# Mutating a minibinder against a UPF0098 family protein

The target is a UPF0098 family protein from Halobacteriales.

Target sequence: MRRRELVAALPAVLSAGCTIGGEPERAGENDFSVALPGLEDGLLPERYTCDGTGESPPLRIEGVPDAAESIAVIGEWLRGYTPQTIWLLWGVPATDPLELPAGIPDRERLDSPEGASQGLNGGGTVGYRSPCHETADDQAYRFIAHALPERLDLAPGADRDAFDDAIERDLSAVSSTSLRVRYERFPEERSS

Starting minibinder: MSPEDAPPEEYAEFERLRERLARGEVIDDPAQRKLLRYFLIYLYADPEYEADYYRAEAERAAR

Here is the predicted structure of the unmutated complex.
Amino acid sequence: MRRRELVAALPAVLSAGCTIGGEPERAGENDFSVALPGLEDGLLPERYTCDGTGESPPLRIEGVPDAAESIAVIGEWLRGYTPQTIWLLWGVPATDPLELPAGIPDRERLDSPEGASQGLNGGGTVGYRSPCHETADDQAYRFIAHALPERLDLAPGADRDAFDDAIERDLSAVSSTSLRVRYERFPEERSS
Amino acid sequence: MSPEDAPPEEYAEFERLRERLARGEVIDDPAQRKLLRYFLIYLYADPEYEADYYRAEAERAAR
């Protein structure tokens, strides 16, 4: 069922649409979004893949909830029973908009973004693991942004399990948004 | 994010596992537990599911 009924619930919304004086922080808050500058037709630019330099992509995050103090980012390869981790980044100071640059270095502790940390990707190394699937096809990848009221209590270099433990402890206070991209390898085979 | 953001096969498997949890079962298989946790954290915010998930995990840990 929907609530746009009609809008008919509009009179009741008169007071509800006025959360004046306080901005609720909830998962799925309107306009919280993540974008990848330079994305065309949903295709991840080769610069951010093993067919190019393999550096991390820039991300633009907007609509960050007012109560958020930090941003965390997960990169995932949407393959298999559960997605594989290509990037764990957290402790990014929350700003709106937030612009993460390309080419974040492969370090557990970062000077920029100030105070941010990175963890282990699915390949067992720290930082961004560039997409590099073996098949001649399109594969889907995802970047998730979490807005949090406090920095995650998580040691630099942590693995995905530890990251998920930290998110789970504050799950009701997390707002999230995601961006799905695709990456095609070996186009000369024209696997269609 | 929502359950529809999962691949169809994983969503179908999640639904089967969620029904087993709702019946009071405990899930022991590590891959299935990982899927359930992924949905708990990233894809499916539902109070009944959350309660079933944590009940089952507590019972498993008590063994």
């Amino acid at each position: 069922m929907r609530r746009r009924e009609l809008v008919a619930a509009l009179p009741a919304v008169l007071s509800a649409g006025c959360t004046i004086g306080g901005e609720p922080e909830r998962a799925g808050e309107n306009d919280f979004s993540v974008a990848l500058p330079g994305l065309e037709d949903g295709l991840l630019p080769e610069r951010y893949t093993c067919d190019g330099t393999g550096e991390s992509p820039p991300l633009r995050i907007e609509g960050v909830p007012d109560a958020a103090e930090s941003i965390a980012v997960i990169g995932e390869w949407l393959r298999g029973y559960t997605p594989q981790t290509i990037w764990l980044l957290w402790g990014v100071p929350a700003t709106d908009p937030l612009e993460l640059p390309a080419g974040i270095p492969d370090r557990e502790r970062l000077d920029s973004p100030e105070g941010a940390s990175q963890g282990l990707n699915g390949g067992g190394t720290v930082g961004y693991r560039s997409p590099c699937h073996e098949t001649a096809d399109d594969q889907a990848y995802r970047f998730i942004a979490h807005a949090l009221p406090e920095r995650l209590d998580l040691a630099p270099g942590a693995d995905r399990d530890a990251f998920d433990d930290a998110i789970e402890r504050d799950l009701s206070a997390v707002s999230s948004t995601s961006l799905r991209v695709r990456y095609e390898r070996f186009p000369e085979e024209r696997s269609s | 994010m929502s359950p529809e953001d999962a691949p169809p096969e994983e969503y179908a498997e999640f639904e089967r596992l969620r029904e087993r949890l709702a019946r009071g079962e405990v899930i022991d298989d590590p891959a299935q537990r990982k899927l359930l946790r992924y949905f708990l954290i990233y894809l499916y915010a539902d109070p009944e599911y959350e309660a079933d998930y944590y009940r089952a995990e507590a019972e498993r840990a008590a063994r």

All structures and effects on binding described here are computed predictions, not measurements.

## Candidate 1

The binder takes D to T at position 5 and Y to F at positions 53 and 54. Predicted verdict: a greatly impaired binder.

No reliable complex emerges. In the starting design, loop residue D5 makes a backbone hydrogen bond with target R142. In helix 3, Y53 grazes target E168, while Y54 rests against it and hydrogen-bonds to it. Phenylalanine lacks the hydroxyl for that bond, a plausible cost, though the mutations are not tested separately.

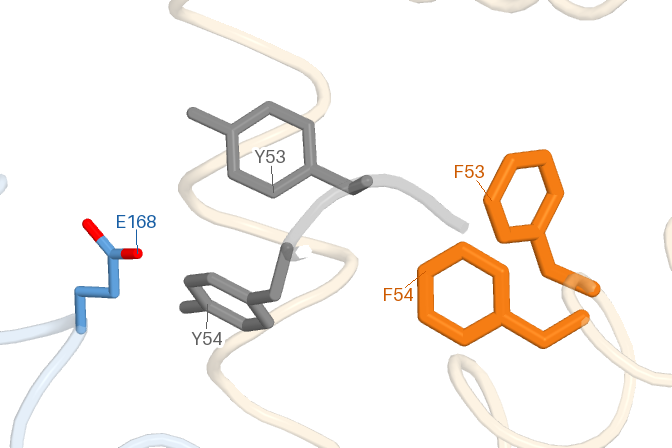
Y53F and Y54F near target E168, overlaid on the earlier pose, with old side chains gray, new ones orange and target residues blue. Throughout, dashed lines are the polar contacts of just the one model drawn; only those that persist from model to model count as bonds in the text.

## Candidate 2

Assuming the binder acquires A to L at position 31, the complex is predicted to be more stable.

Both side chains reach from helix 2 to Y81 in a target loop, although the binder settles somewhat differently. The larger leucine probably covers more of the aromatic ring. This candidate becomes the working design.

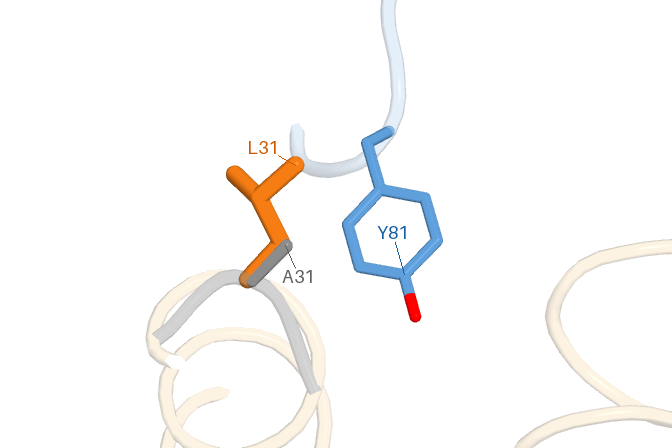
A31L beside target Y81, with the old binder overlaid on the new pose.

## Candidate 3

Combining S to A at position 2, D to L at position 5 and L to H at position 31 likely makes the binder much looser than the working design.

The prediction finds no dependable placement. In the working design, binder S2 has no consistent contact and D5 only brushes target R142 and R180. Histidine replaces the leucine against target Y81 with a more polar ring, which may matter, but the blame cannot be divided.

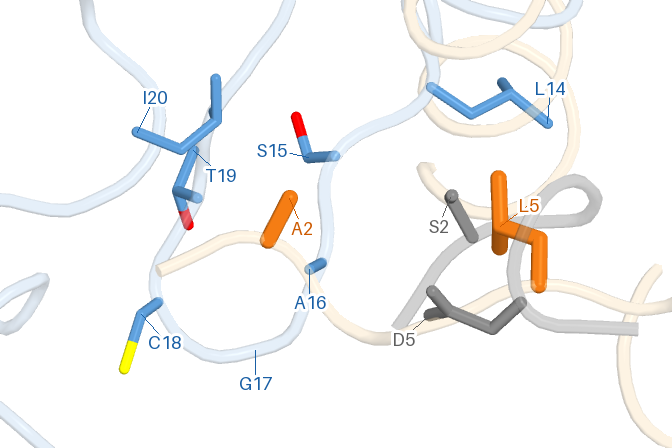
S2A and D5L overlaid on the earlier pose, with target residues L14 to I20.

## Candidate 4

The variant with L to V at position 35 is predicted to perform worse than the working design.

This helix 2 residue still touches target Y81, but the binder repositions and its L40 gains contact with target L171. Valine is shorter and less suited to helices, so it may fit the target loop less well.

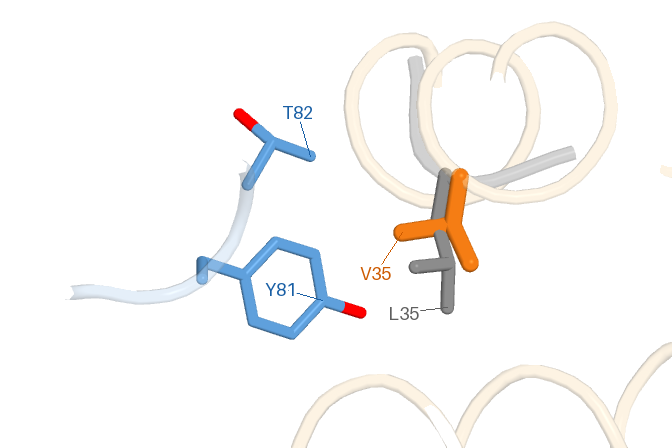
L35V with target Y81 and T82.

## Candidate 5

The mutations are L to R at position 40, P to G at position 47 and Y to Q at position 54. Predicted verdict: an impaired binder.

Binder L40 only skims target E168 and L171, whereas R40 forms a salt bridge with E168. However, Q54 loses the tyrosine's packing and hydrogen bond with that glutamate. Position 47, in helix 3, has no lasting contact either way.

As the binder moves, its R37 loses a hydrogen bond to the target's D164 backbone and packing against D165, and its Y42 leaves target I144. The new salt bridge apparently cannot offset the other changes.

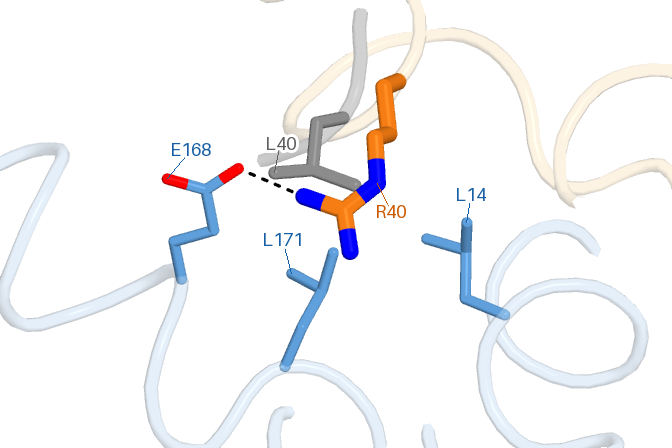
L40R with target E168, L171 and L14.

## Candidate 6

With E to M at position 10, the complex is expected to be more stable.

In helix 1, the glutamate lies against target Y81, while the methionine lies against T82 and P83. A flexible, nonpolar chain plausibly suits this uncharged stretch better than a carboxylate. Binder D5 also gains backbone hydrogen bonds with target R142 and R180, though R37 loses its bond to the target's D164 backbone. M10 joins L31 in the working design.

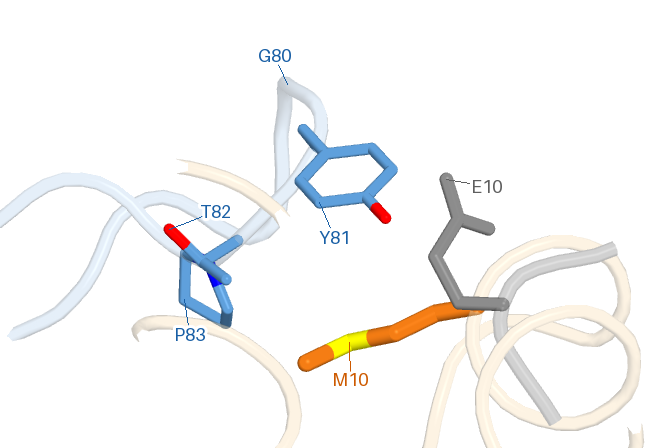
E10M beside target G80, Y81, T82 and P83.

## Candidate 7

Together, D to E at position 5, L to W at position 40 and I to L at position 41 likely make the binder tighter.

Binder E5 keeps the backbone bond with target R142, loses that with R180 and hydrogen-bonds to S178. Position 40 moves from target E168 to L171. Position 41 stays against target D164 and E168 but exchanges I167 for L171. Both helix 2 mutations thus put hydrophobic surface on the same leucine, a reasonable source of the gain, although neither is tested alone.

The binder also resettles, bringing P7, Q32 and K34 against target L78, Y81 and T82, respectively. Its Y42 parts from target R160, and its A45 from target R4. All three mutations are carried forward.

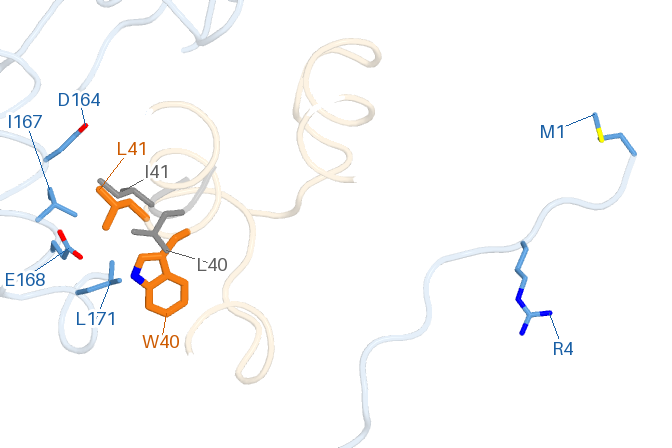
L40W and I41L with target D164, I167, E168 and L171.

## Candidate 8

The variant with P to Y at position 3, M to D at position 10 and R to D at position 23 is predicted to perform far worse than the working design.

It has no trustworthy pose. Binder P3 and R23 make no regular target contact, leaving the loss of M10 against target T82 and P83 as the natural suspect. That would fit the earlier preference for methionine over an acidic residue, but the other mutations may contribute.

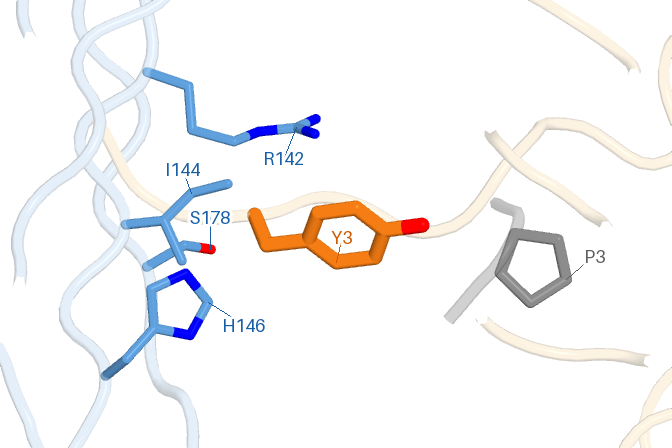
P3Y overlaid on the earlier pose, with target R142, I144, H146 and S178.

## Candidate 9

The mutation is E to D at position 5. Predicted verdict: an equivalent binder.

In a shifted pose, the shorter side chain loses the hydrogen bond to target S178, while the backbone bond with R142 survives. The S178 bond therefore seems dispensable, and the gain in candidate 7 probably owes more to positions 40 and 41. The working design keeps E5.

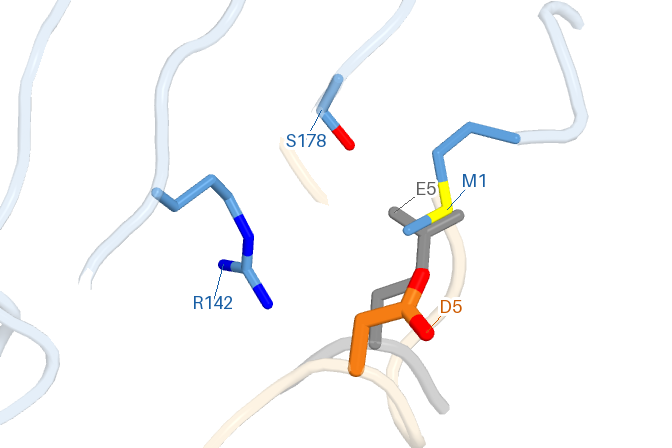
E5D with target R142, S178 and M1.

## Candidate 10

If the binder acquires E to V at position 15, the complex is predicted to be far less stable.

No convincing complex forms, yet binder E15 has no persistent target contact, so the contacts do not explain this result. One possibility is that the β-branched valine destabilizes helix 1.

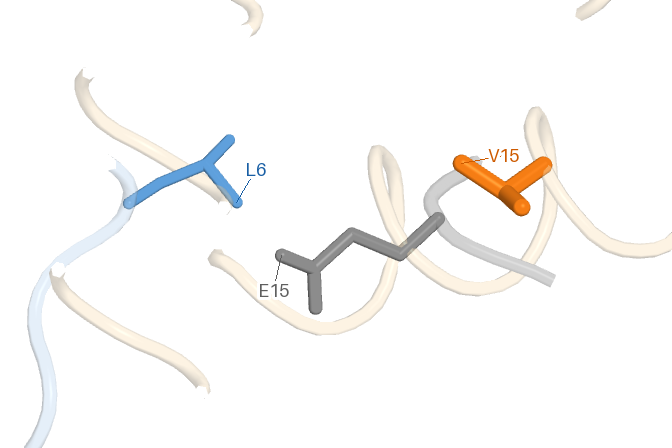
E15V overlaid on the earlier pose, with target L6.

## Candidate 11

Introducing E to M at position 13, L to I at position 35 and Y to Q at position 42 likely makes the binder much looser.

Its placement becomes uncertain. In the working design, E13 hydrogen-bonds to and lies against target Y81, and L35 touches Y81 and T82. Binder Y42 nestles among target I74, H146, D164 and I167, hydrogen-bonding to D164. Methionine cannot readily replace the glutamate's bond, isoleucine branches like the earlier valine, and glutamine has no ring. Any of these could matter.

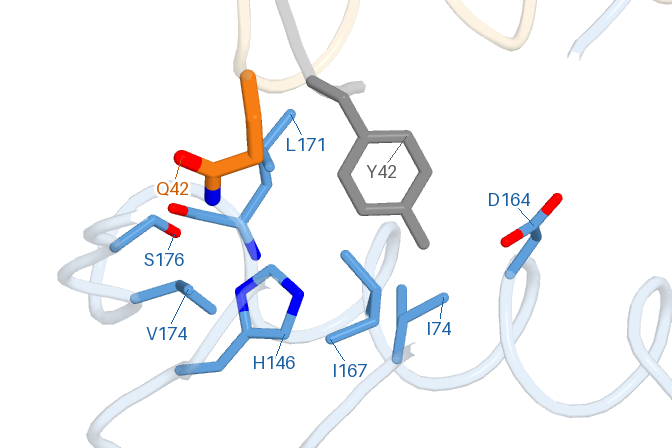
Y42Q overlaid on the earlier pose, with target I74, H146, D164 and I167.

## Candidate 12

The variant with E to Y at position 13, L to K at position 35 and R to A at position 37 is expected to perform far worse than the working design.

The prediction gives no reliable arrangement. Binder R37, in helix 2, normally lies along target D164 and forms salt bridges with D165 and E168, which alanine cannot do. The other mutations add bulk and positive charge beside target Y81, so the cause remains unresolved.

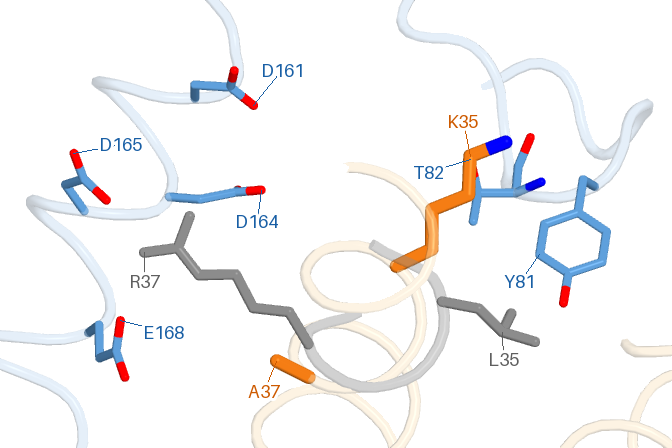
R37A and L35K overlaid on the earlier pose, with target Y81, T82, D164, D165 and E168.

## Candidate 13

The mutation is R to K at position 37. Predicted verdict: a greatly impaired binder.

Although the charge is preserved, no well-defined complex remains. Arginine's broad guanidinium group can engage target D165 and E168 together, something lysine's shorter chain and compact amine may be unable to match. This acidic patch appears to select for geometry as well as charge.

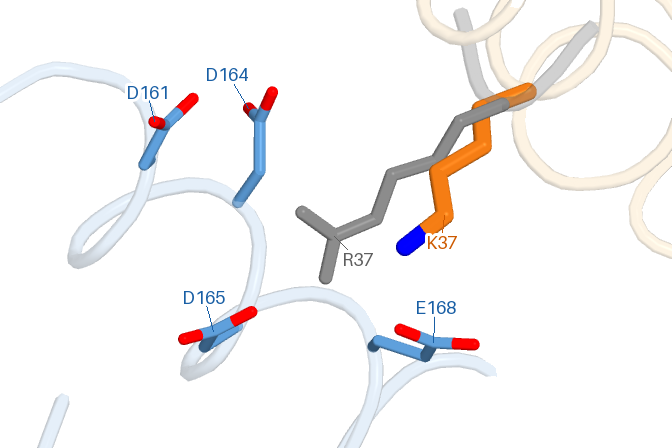
R37K overlaid on the earlier pose, with target D161, D164, D165 and E168.

## Candidate 14

Given E to D at position 5, R to H at position 37 and Y to W at position 42, the complex is expected to be far less stable.

The binder finds no clear position. Aspartate at position 5 is tolerated alone, which points to the other mutations. Histidine is short and mostly uncharged, a poor substitute in R37's salt bridges. Tryptophan lacks the hydroxyl that Y42 offers target D164 and may crowd the site.

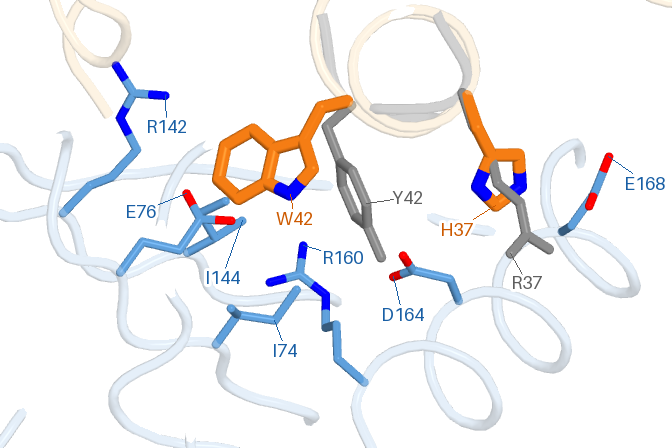
Y42W and R37H overlaid on the earlier pose, with target I74, E76, D164 and E168.

## Candidate 15

Changing P to F at position 7 likely makes the binder much looser than the working design.

No credible pose is obtained. Binder P7 rests on target L78, and its ring restrains the N-terminal loop. Phenylalanine is also hydrophobic, but it may be too bulky or leave the loop too flexible.

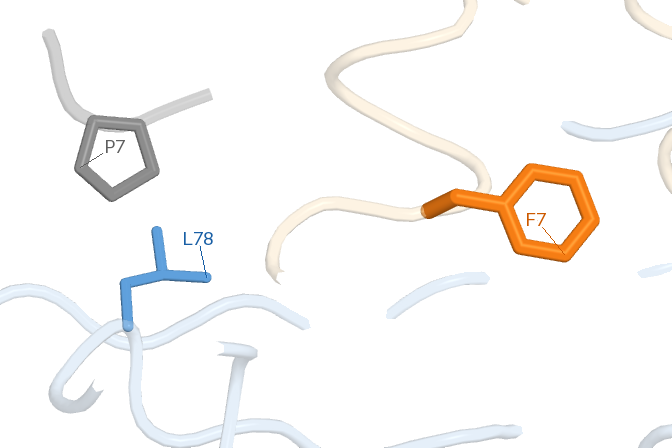
P7F overlaid on the earlier pose, with target L78.

## The resulting design

Candidate 7 is the best overall, with a confidently modelled interface and far better predicted binding than the starting design. It carries D to E at position 5, E to M at 10, A to L at 31, L to W at 40 and I to L at 41.

Final sequence: MSPEEAPPEMYAEFERLRERLARGEVIDDPLQRKLLRYFWLYLYADPEYEADYYRAEAERAAR

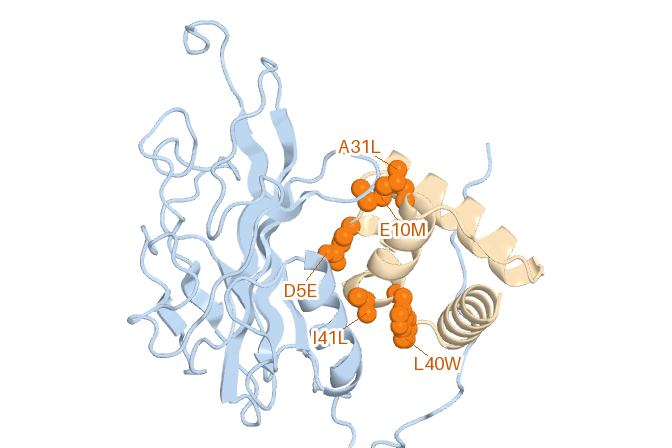
The final complex, with the target pale blue, the binder pale orange and side chains that differ from the start as orange spheres.

## What the target wants

Around the target's Y81–P83 loop, the predictions favor sizeable nonpolar side chains: binder M10, L31 and L35, with E13 hydrogen-bonding to Y81. Along the target's D164–L171 helix, they favor arginine at position 37 for the salt bridges, and W40 with L41 against L171.

Binder tyrosines supply both packing and hydrogen bonds: Y38 to target E76, Y42 to D164 and Y54 to E168. Their individual importance is less certain, since Y38 is never mutated and the others change only in combination. At the N-terminus, binder M1 lies on target R142, I144 and S178, P7 meets L78, and position 5 accepts either acidic residue.

The predictions argue against lysine at position 37, valine at 35 and phenylalanine at 7, even though each retains the original charge or nonpolar character. They also disfavor valine at position 15, so a residue without steady target contact is not automatically safe to change.